# Nanobody variants against a Sphingomonas DUF3617 family protein

Target, a DUF3617 family protein from Sphingomonas: MCVGATLVVAATPLPRLAQIPGGLWEVSGIPGQAPVRQCFSTRTITQFEHRGEACPRTVVSQSGDTTVLQYNCPSGGFGRSEVTVITPRSLRIDTQGISRGLPFHFVMQARRIGGCPGY

Starting nanobody, numbered sequentially along the chain: QVQLVESGGGLVQAGGSLKVSCAASGRTFSIGSMAWFRQAPGKEREFVSGIFGNGSIFYADSVKGRFTISRDNTKNTVSLQMDSLKPEDTAVYYCAAQPASDYGYMAEGELDYWGQGTQVTVSS

Here is the predicted structure of the unmutated complex.
């Protein structure tokens, strides 16, 4: 699997992750930051560092409750997110990549705390 | 308390190779994230390569394929093998670390410990 100009193959459905609704989520575990409460979809929460971009994504692997995703962004950033469904309302997201030319790696906890219009 | 000391800098001709090393000393600790930065005269310090506590390795685009970072936990050292050196690689190379955490950003302001730097000069 190559970064950059590689063809992006459409992923099969994500069984556990695909069942997780969008809505108001609280995301914590980012070093030096208070928890973030925002409306998220499955797409935006799994590419959290680049949540403001439409970044094509590929499923690298799926195993039980864990899905590994890779995404590449028009801005040149990229990431790899290991998403584990703990409960229908809580996720563990181990994410790493390049944002604004610099490496990042952090483990987030995400908890759904309500609905959002349009989610 | 951690002290970082770089070594291995020097003068080399373009196309040559050089290995810089960073030794950590001080109280016993688990080394977390470690990175190499460099600063050319008149320029801002820039990221070169880094390794997170989980072993994930990243390189700046300008050095990818030419530089190799490695870590030896038994010697508390991180090394940067620099091959196919170019004049634009001329800089002071700094080792930086955040030993208390395996997580975060490899940004200058997020790394608490810095070495004094070692000069690398690549002549044309």
């Amino acid at each position: 699997m190559c970064v950059g100009a590689t063809l992006v193959v459409a992923a099969t459905p994500l069984p556990r992750l695909a069942q997780i609704p969008g809505g108001l989520w609280e995301v914590s575990g980012i070093p030096g930051q208070a928890p973030v409460r925002q409306c998220f979809s499955t797409r935006t929460i799994t590419q959290f560092e680049h949540r403001g971009e439409a970044c094509p994504r590929t499923v690298v692997s799926q195993s039980g409750d864990t899905t590994v995703l890779q995404y590449n962004c028009p801005s040149g950033g990229f990431g790899r997110s290991e998403v584990t469904v703990i409960t229908p309302r809580s996720l563990r997201i181990d994410t790493q990549g390049i944002s604004r030319g610099l490496p990042f790696h952090f483990v987030m906890q995400a908890r759904r705390i309500g609905g959002c219009p349009g989610y | 308390q951690v002290q970082l000391v770089e070594s291995g800098g020097g003068l080399v001709q373009a196309g040559g190779s050089l290995k810089v090393s960073c030794a950590a000393s001080g109280r016993t600790f688990s080394i977390g994230s470690m990175a190499w930065f460099r600063q050319a005269p008149g320029k801002e310090r820039e990221f070169v390569s880094g390794i997170f506590g989980n072993g994930s390795i990243f390189y700046a685009d300008s050095v990818k394929g030419r530089f190799t970072i490695s870590r030896d936990n038994t010697k508390n050292t991180v090394s940067l093998q620099m091959d196919s050196l170019k004049p634009e690689d001329t800089a002071v190379y700094y080792c930086a670390a955040q030993p208390a955490s395996d997580y975060g950003y490899m940004a200058e302001g997020e790394l608490d410990y810095w070495g004094q730097g070692t000069q690398v000069t690549v002549s044309s």

All structures and binding effects here are computed predictions, and none has been checked by experiment.

Variant 1. How does p.Ser56His + p.Phe58Asp, in CDR2, compare with the starting design, the initial reference? Prediction: It ranks far worse, with no reliable binding pose. In the reference, binder Ser56 hydrogen-bonds to target Gln96, while binder Phe58 covers target Phe78, Gln96, Gly97, Ile98 and Pro103. A charged aspartate probably suits that largely nonpolar patch poorly, though the bulkier histidine may contribute.

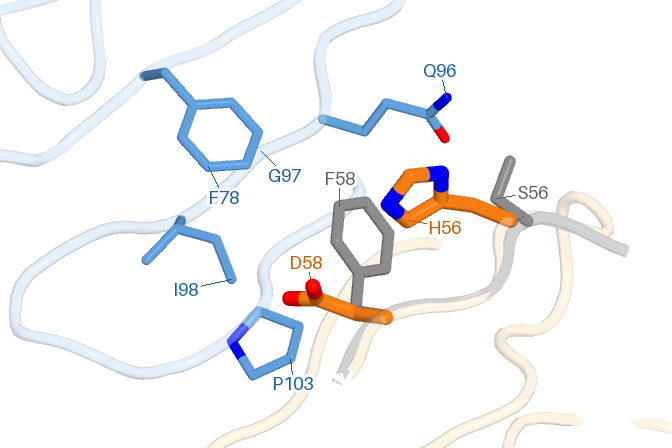
Mutations p.Ser56His + p.Phe58Asp with target Phe78, Gln96 and Ile98, showing old side chains in gray, new ones in orange and target residues in blue. These views use one predicted model apiece and draw its polar contacts as dashes; only those that persist from model to model count as bonds in the text.

Variant 2. What does p.Phe52Tyr + p.Ser56Gly do in CDR2? Prediction: It gives a much poorer predicted binder that cannot be placed with confidence. Binder Phe52 rests against target Pro103, Phe104 and His105, where an added hydroxyl may not fit. Glycine also removes the serine side chain beside target Gln96, so either mutation could be responsible.

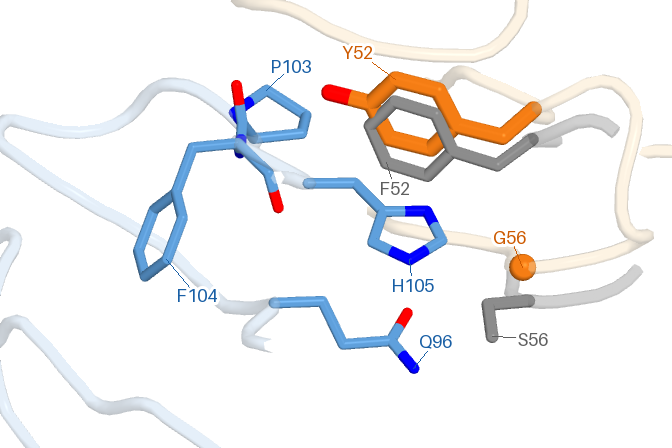
Mutations p.Phe52Tyr + p.Ser56Gly with target Gln96, Pro103, Phe104 and His105.

Variant 3. How does the CDR2 pair p.Phe52Leu + p.Asn54Ser fare? Prediction: It ranks far below the reference, and its pose is uncertain. Leucine stays hydrophobic but lacks phenylalanine's flat face. Binder Asn54 hydrogen-bonds to target Gln96 and touches target His105, and a shorter serine may not reach both.

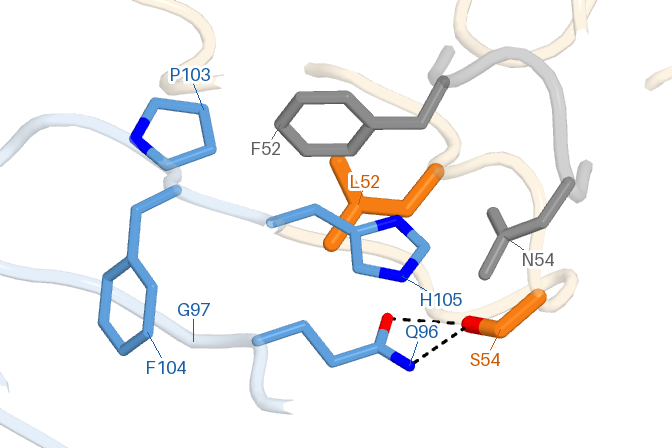
Mutations p.Phe52Leu + p.Asn54Ser with target Gln96, Phe104 and His105.

Variant 4. What follows from p.Phe52Val + p.Asp102Glu, in CDR2 and CDR3 respectively? Prediction: The ranking is far worse, and no dependable pose emerges. Binder Asp102 only grazes target His105, and glutamate keeps its charge. The likelier cause is valine, which is probably too small to cover target Pro103 through His105.

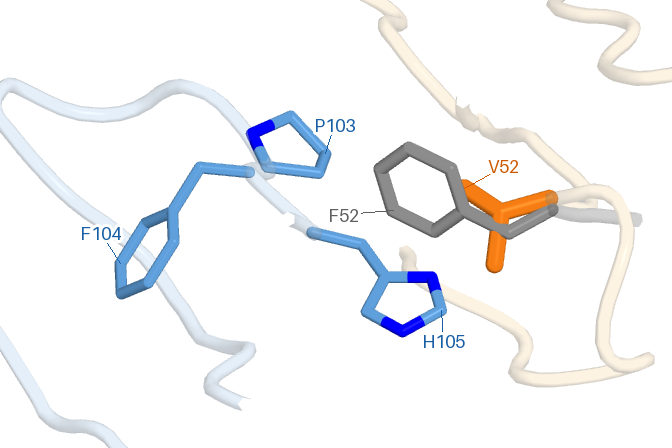
Mutation p.Phe52Val with target Pro103, Phe104 and His105.

Variant 5. Where does p.Phe52Leu + p.Met106Trp, also spanning CDR2 and CDR3, rank? Prediction: It ranks far worse, without a settled pose. Binder Met106 lies against target Pro103 and forms a backbone-to-backbone hydrogen bond with it. A rigid tryptophan could disturb that pairing, although the ring at binder position 52 is lost as well.

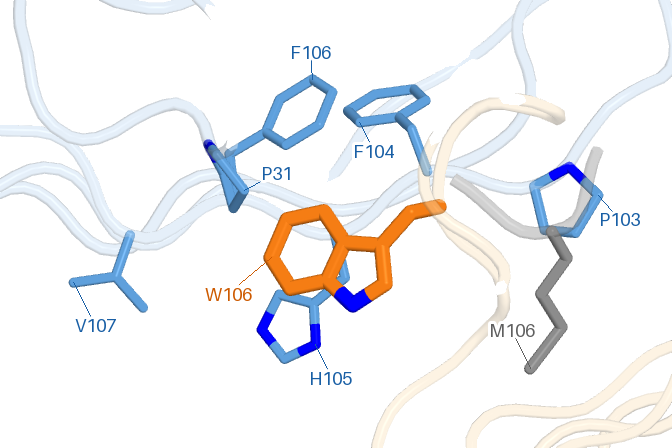
Mutation p.Met106Trp with target Pro103, Phe104, His105 and Phe106.

Variant 6. What is the effect of p.Phe52Tyr + p.Phe58Met in CDR2? Prediction: This is a much poorer predicted binder, whose placement is unresolved. Both original rings touch target Pro103. Flexible methionine may cover the patch around target Ile98 less well than a ring, but its effect cannot be separated from the tyrosine's.

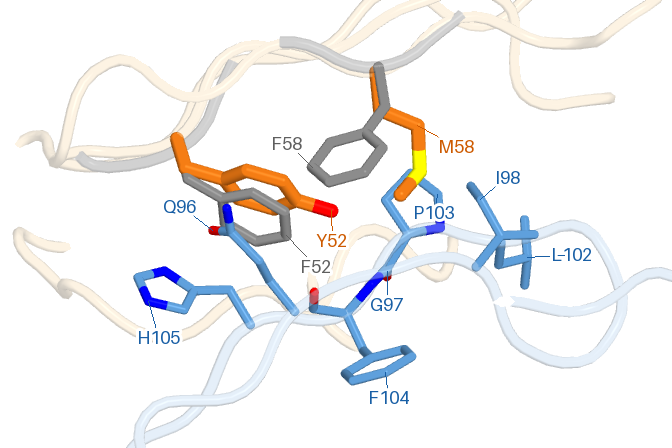
Mutations p.Phe52Tyr + p.Phe58Met with target Ile98, Pro103, Phe104 and His105.

Variant 7. How does p.Gly104Thr + p.Tyr105Glu, in CDR3, compare? Prediction: It ranks far worse and lacks a reliable pose. Binder Gly104 pairs with the backbone of target His105, which branched threonine might hinder. Binder Tyr105 hydrogen-bonds to target Glu49 and lies against target Phe104 and Phe106. Glutamate gives up that ring and could be repelled by target Glu49.

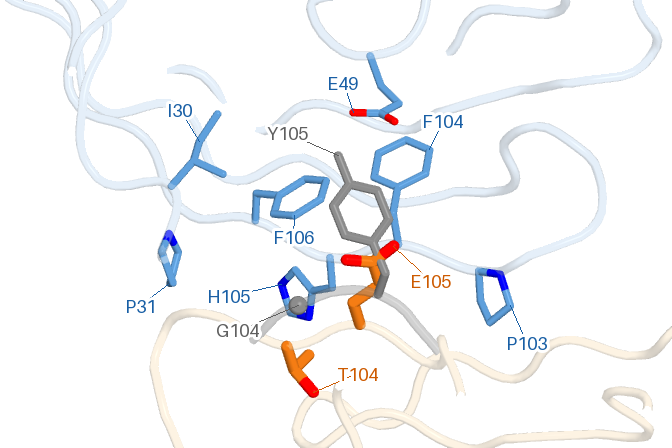
Mutations p.Gly104Thr + p.Tyr105Glu with target Glu49, Phe104, His105 and Phe106.

Variant 8. What happens with the CDR3 pair p.Asp102Tyr + p.Gly104Pro? Prediction: A much poorer predicted binder results, with no clear pose. Proline restricts the backbone and has no amide hydrogen, so it plausibly disrupts the pairing of binder position 104 with target His105. Tyrosine adds bulk where the aspartate makes little contact, with unknown effect.

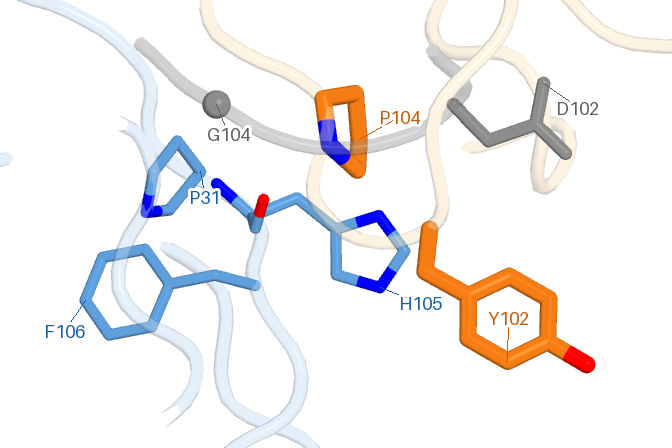
Mutations p.Asp102Tyr + p.Gly104Pro with target Pro31, His105 and Phe106.

Variant 9. How does p.Asn54Ser + p.Tyr105Pro, in CDR2 and CDR3, perform? Prediction: It ranks far worse, and the modelled complex is unreliable. Serine may weaken the link to target Gln96. Proline removes the ring lying against target Phe104 and Phe106 and could kink the binder between its backbone-bonded residues, Gly104 and Met106.

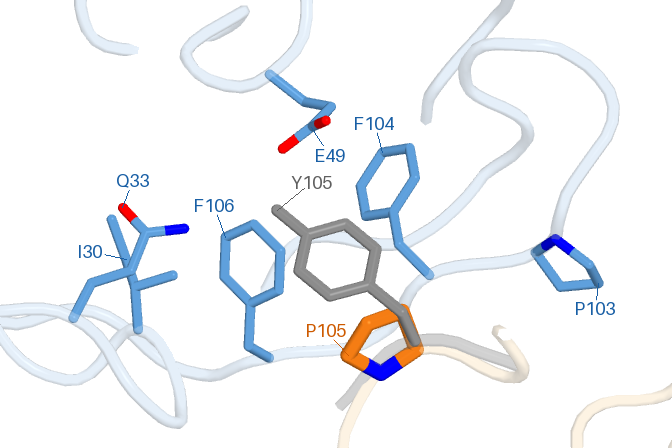
Mutation p.Tyr105Pro with target Glu49, Phe104 and Phe106.

Variant 10. What does p.Tyr103Trp + p.Ala107Pro do in CDR3? Prediction: The variant is a far poorer predicted binder and finds no firm pose. Binder Tyr103 sits against target His105, Phe106 and Val107, where tryptophan may be too large. Binder Ala107 just brushes target Leu102, but proline there could reshape the loop.

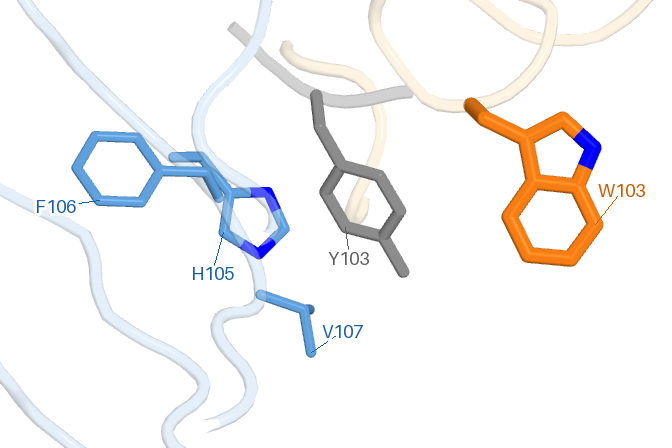
Mutation p.Tyr103Trp with target His105, Phe106 and Val107.

Variant 11. Where does p.Phe52Trp + p.Met106Phe, in CDR2 and CDR3, rank? Prediction: It ranks far worse, with its position on the target in doubt. Both original residues contact target Pro103, and both replacements are bulkier, so crowding is possible. Since smaller residues at binder position 52 also accompany large losses, a close fit may matter more than size.

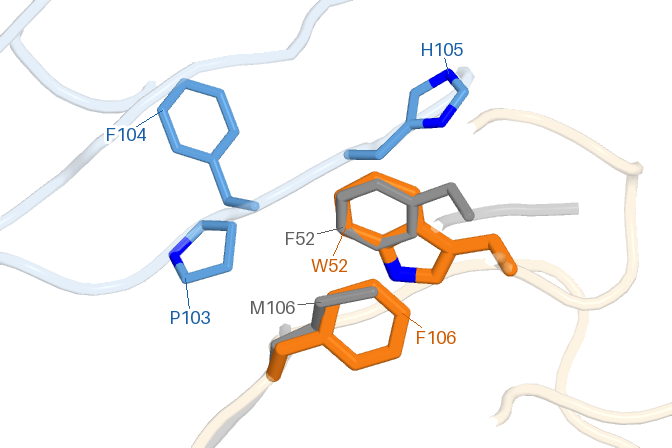
Mutations p.Phe52Trp + p.Met106Phe with target Pro103, Phe104 and His105.

Variant 12. How does p.Phe58Tyr + p.Ala100Pro, in CDR2 and CDR3, fare? Prediction: It is a better predicted binder and becomes the reference. Binder Tyr58 keeps the ring against target Phe78, Gly97, Ile98 and Pro103, and adds hydrogen bonds to target Gln96 and the Gly97 backbone. Binder position 100 has no lasting target contact before or after, though proline may stiffen CDR3. Nearby, binder Asp102 gains packing and a backbone hydrogen bond with target Val107, binder Tyr103 trades target His105 for Ile30, and binder Tyr105 leaves target Glu49. Neither mutation can be credited alone.

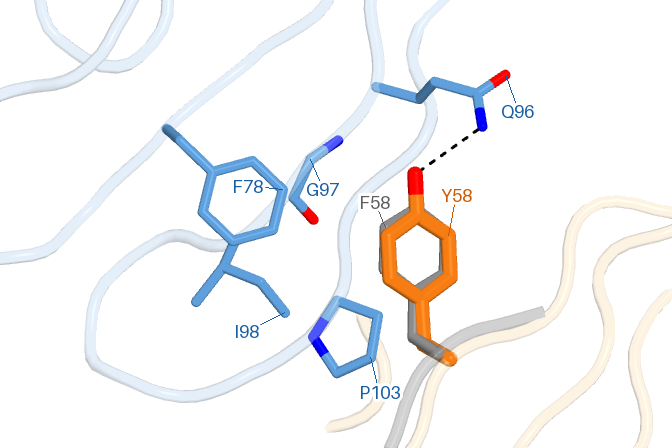
Mutation p.Phe58Tyr with target Phe78, Gln96, Gly97, Ile98 and Pro103.

Variant 13. What follows from p.Tyr103Phe + p.Tyr105His in CDR3? Prediction: It ranks far worse than the new reference. Binder Tyr103 can hydrogen-bond to the backbone of target Gly29 and Val107, whereas phenylalanine loses those bonds and touches only target Pro31 and Phe106. Binder Tyr105 hydrogen-bonds to target Arg100 and the Ser99 backbone. Histidine makes neither bond, though it contacts target Leu102, Phe104 and Phe106. This suggests that rings alone are not enough, and that one or both hydroxyls matter.

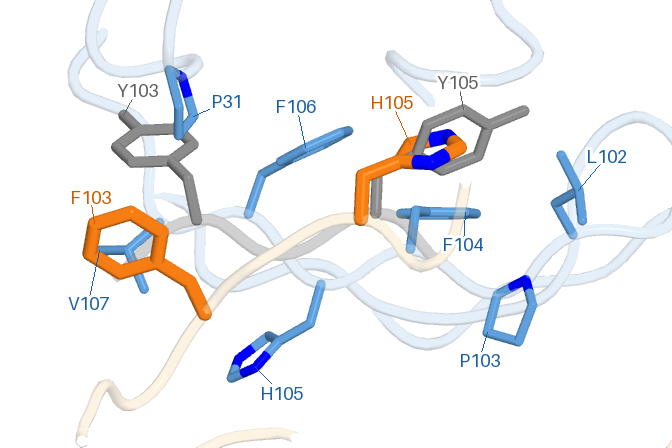
Mutations p.Tyr103Phe + p.Tyr105His with target Pro31, Leu102, Phe104 and Phe106.

Variant 14. What is the effect of p.Asp102Pro + p.Gly104Ser in CDR3? Prediction: It ranks better, and both mutations are carried into the reference. Binder Pro102 keeps the backbone hydrogen bond with target Val107 but packs against target Pro31 instead of Val107. Binder Ser104 preserves the backbone pairing with target His105. Both residues are less flexible than those they replace and may steady the loop, though their separate contributions are unknown.

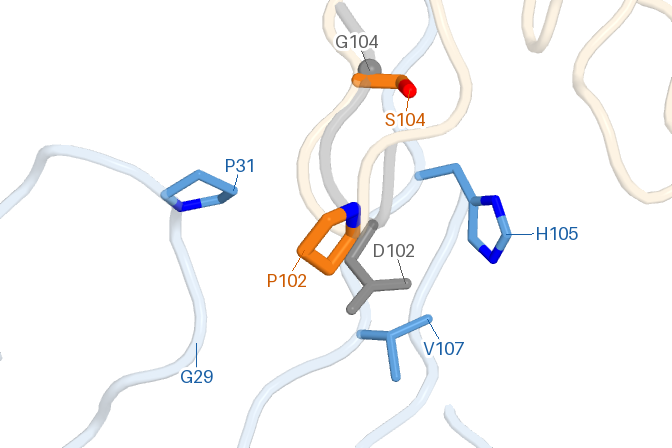
Mutations p.Asp102Pro + p.Gly104Ser with target Pro31, His105 and Val107.

Variant 15. How does p.Tyr58Gln + p.Tyr103Trp, in CDR2 and CDR3, compare? Prediction: It is a much poorer predicted binder, lacking a dependable pose. Glutamine can form hydrogen bonds but offers no ring to target Phe78 and Ile98. Tryptophan may fit poorly where binder Tyr103 meets target Ile30, Pro31 and Phe106.

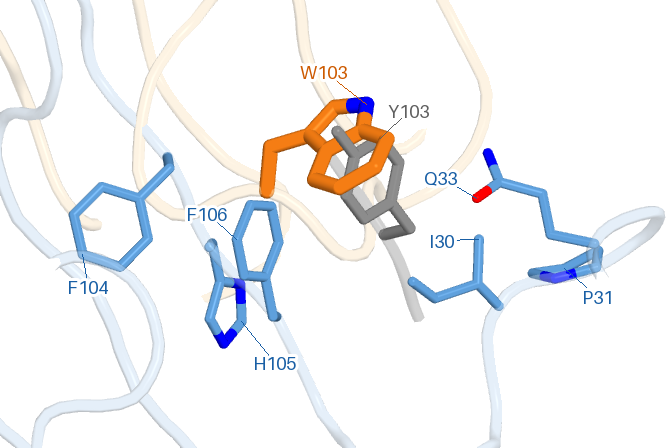
Mutation p.Tyr103Trp with target Ile30, Pro31 and Phe106.

Variant 16. What happens with p.Tyr58Pro + p.Tyr103Thr at the same positions? Prediction: The ranking is far worse, and the pose is undetermined. Two rings give way to small side chains, probably uncovering the patches around target Ile98 and Phe106. Proline also cannot replace binder Tyr58's side-chain hydrogen bond to target Gln96.

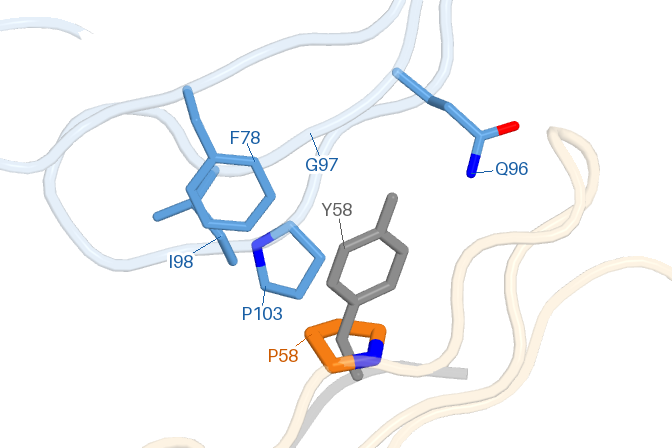
Mutation p.Tyr58Pro with target Phe78, Gln96, Ile98 and Pro103.

Variant 17. Where does the CDR3 pair p.Pro102Asp + p.Tyr105Asp rank? Prediction: It ranks far worse and cannot be reliably placed. Aspartate at binder position 102 gives up the proline's contact with target Pro31, but earlier references tolerate it, so position 105 is the stronger suspect. There, aspartate is probably too short and polar to replace a tyrosine spanning target Ser99, Arg100, Leu102, Pro103 and Phe104, despite the arginine's opposite charge.

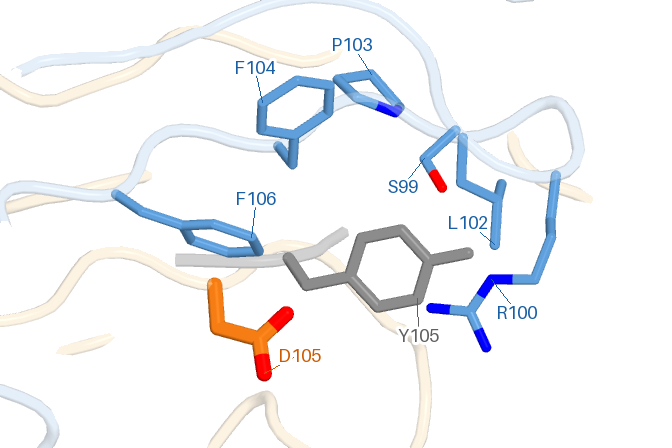
Mutation p.Tyr105Asp with target Ser99, Arg100, Leu102 and Phe104.

The best design overall is variant 14, carrying p.Phe58Tyr + p.Ala100Pro + p.Asp102Pro + p.Gly104Ser. It is a far better predicted binder than the start, with a confidently modelled interface.

Final sequence: QVQLVESGGGLVQAGGSLKVSCAASGRTFSIGSMAWFRQAPGKEREFVSGIFGNGSIYYADSVKGRFTISRDNTKNTVSLQMDSLKPEDTAVYYCAAQPPSPYSYMAEGELDYWGQGTQVTVSS

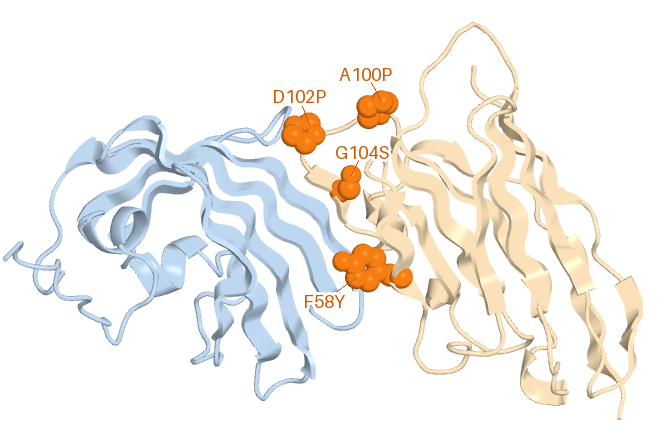
The whole final complex, with the target in pale blue, the binder in pale orange and the side chains that differ from the start as orange spheres.

The predictions favor a binder that pairs its backbone with the target strand from Pro103 to Val107 and flanks it with aromatic rings. Binder Pro102, Ser104 and Met106 bond to the backbone of target Val107, His105 and Pro103 respectively, and Pro100 may brace the loop. Tyrosine is favored at binder position 58 for the patch around target Gln96 and Ile98, at 103 for target Ile30, Pro31 and Phe106, and at 105 for target Ser99, Arg100 and Leu102 through Phe104. Binder Phe52 and framework Phe47 together cover target Leu102 through His105, while the compact, polar binder residues Asn54 and Ser56 hydrogen-bond to target Gln96.

The predictions disfavor replacing binder Phe52, removing the ring at 58, or substituting the tyrosines at 103 and 105. They also argue against threonine or proline at binder position 104 and bulky aromatics at 106. Because every variant pairs two mutations, these preferences for individual positions remain inferences.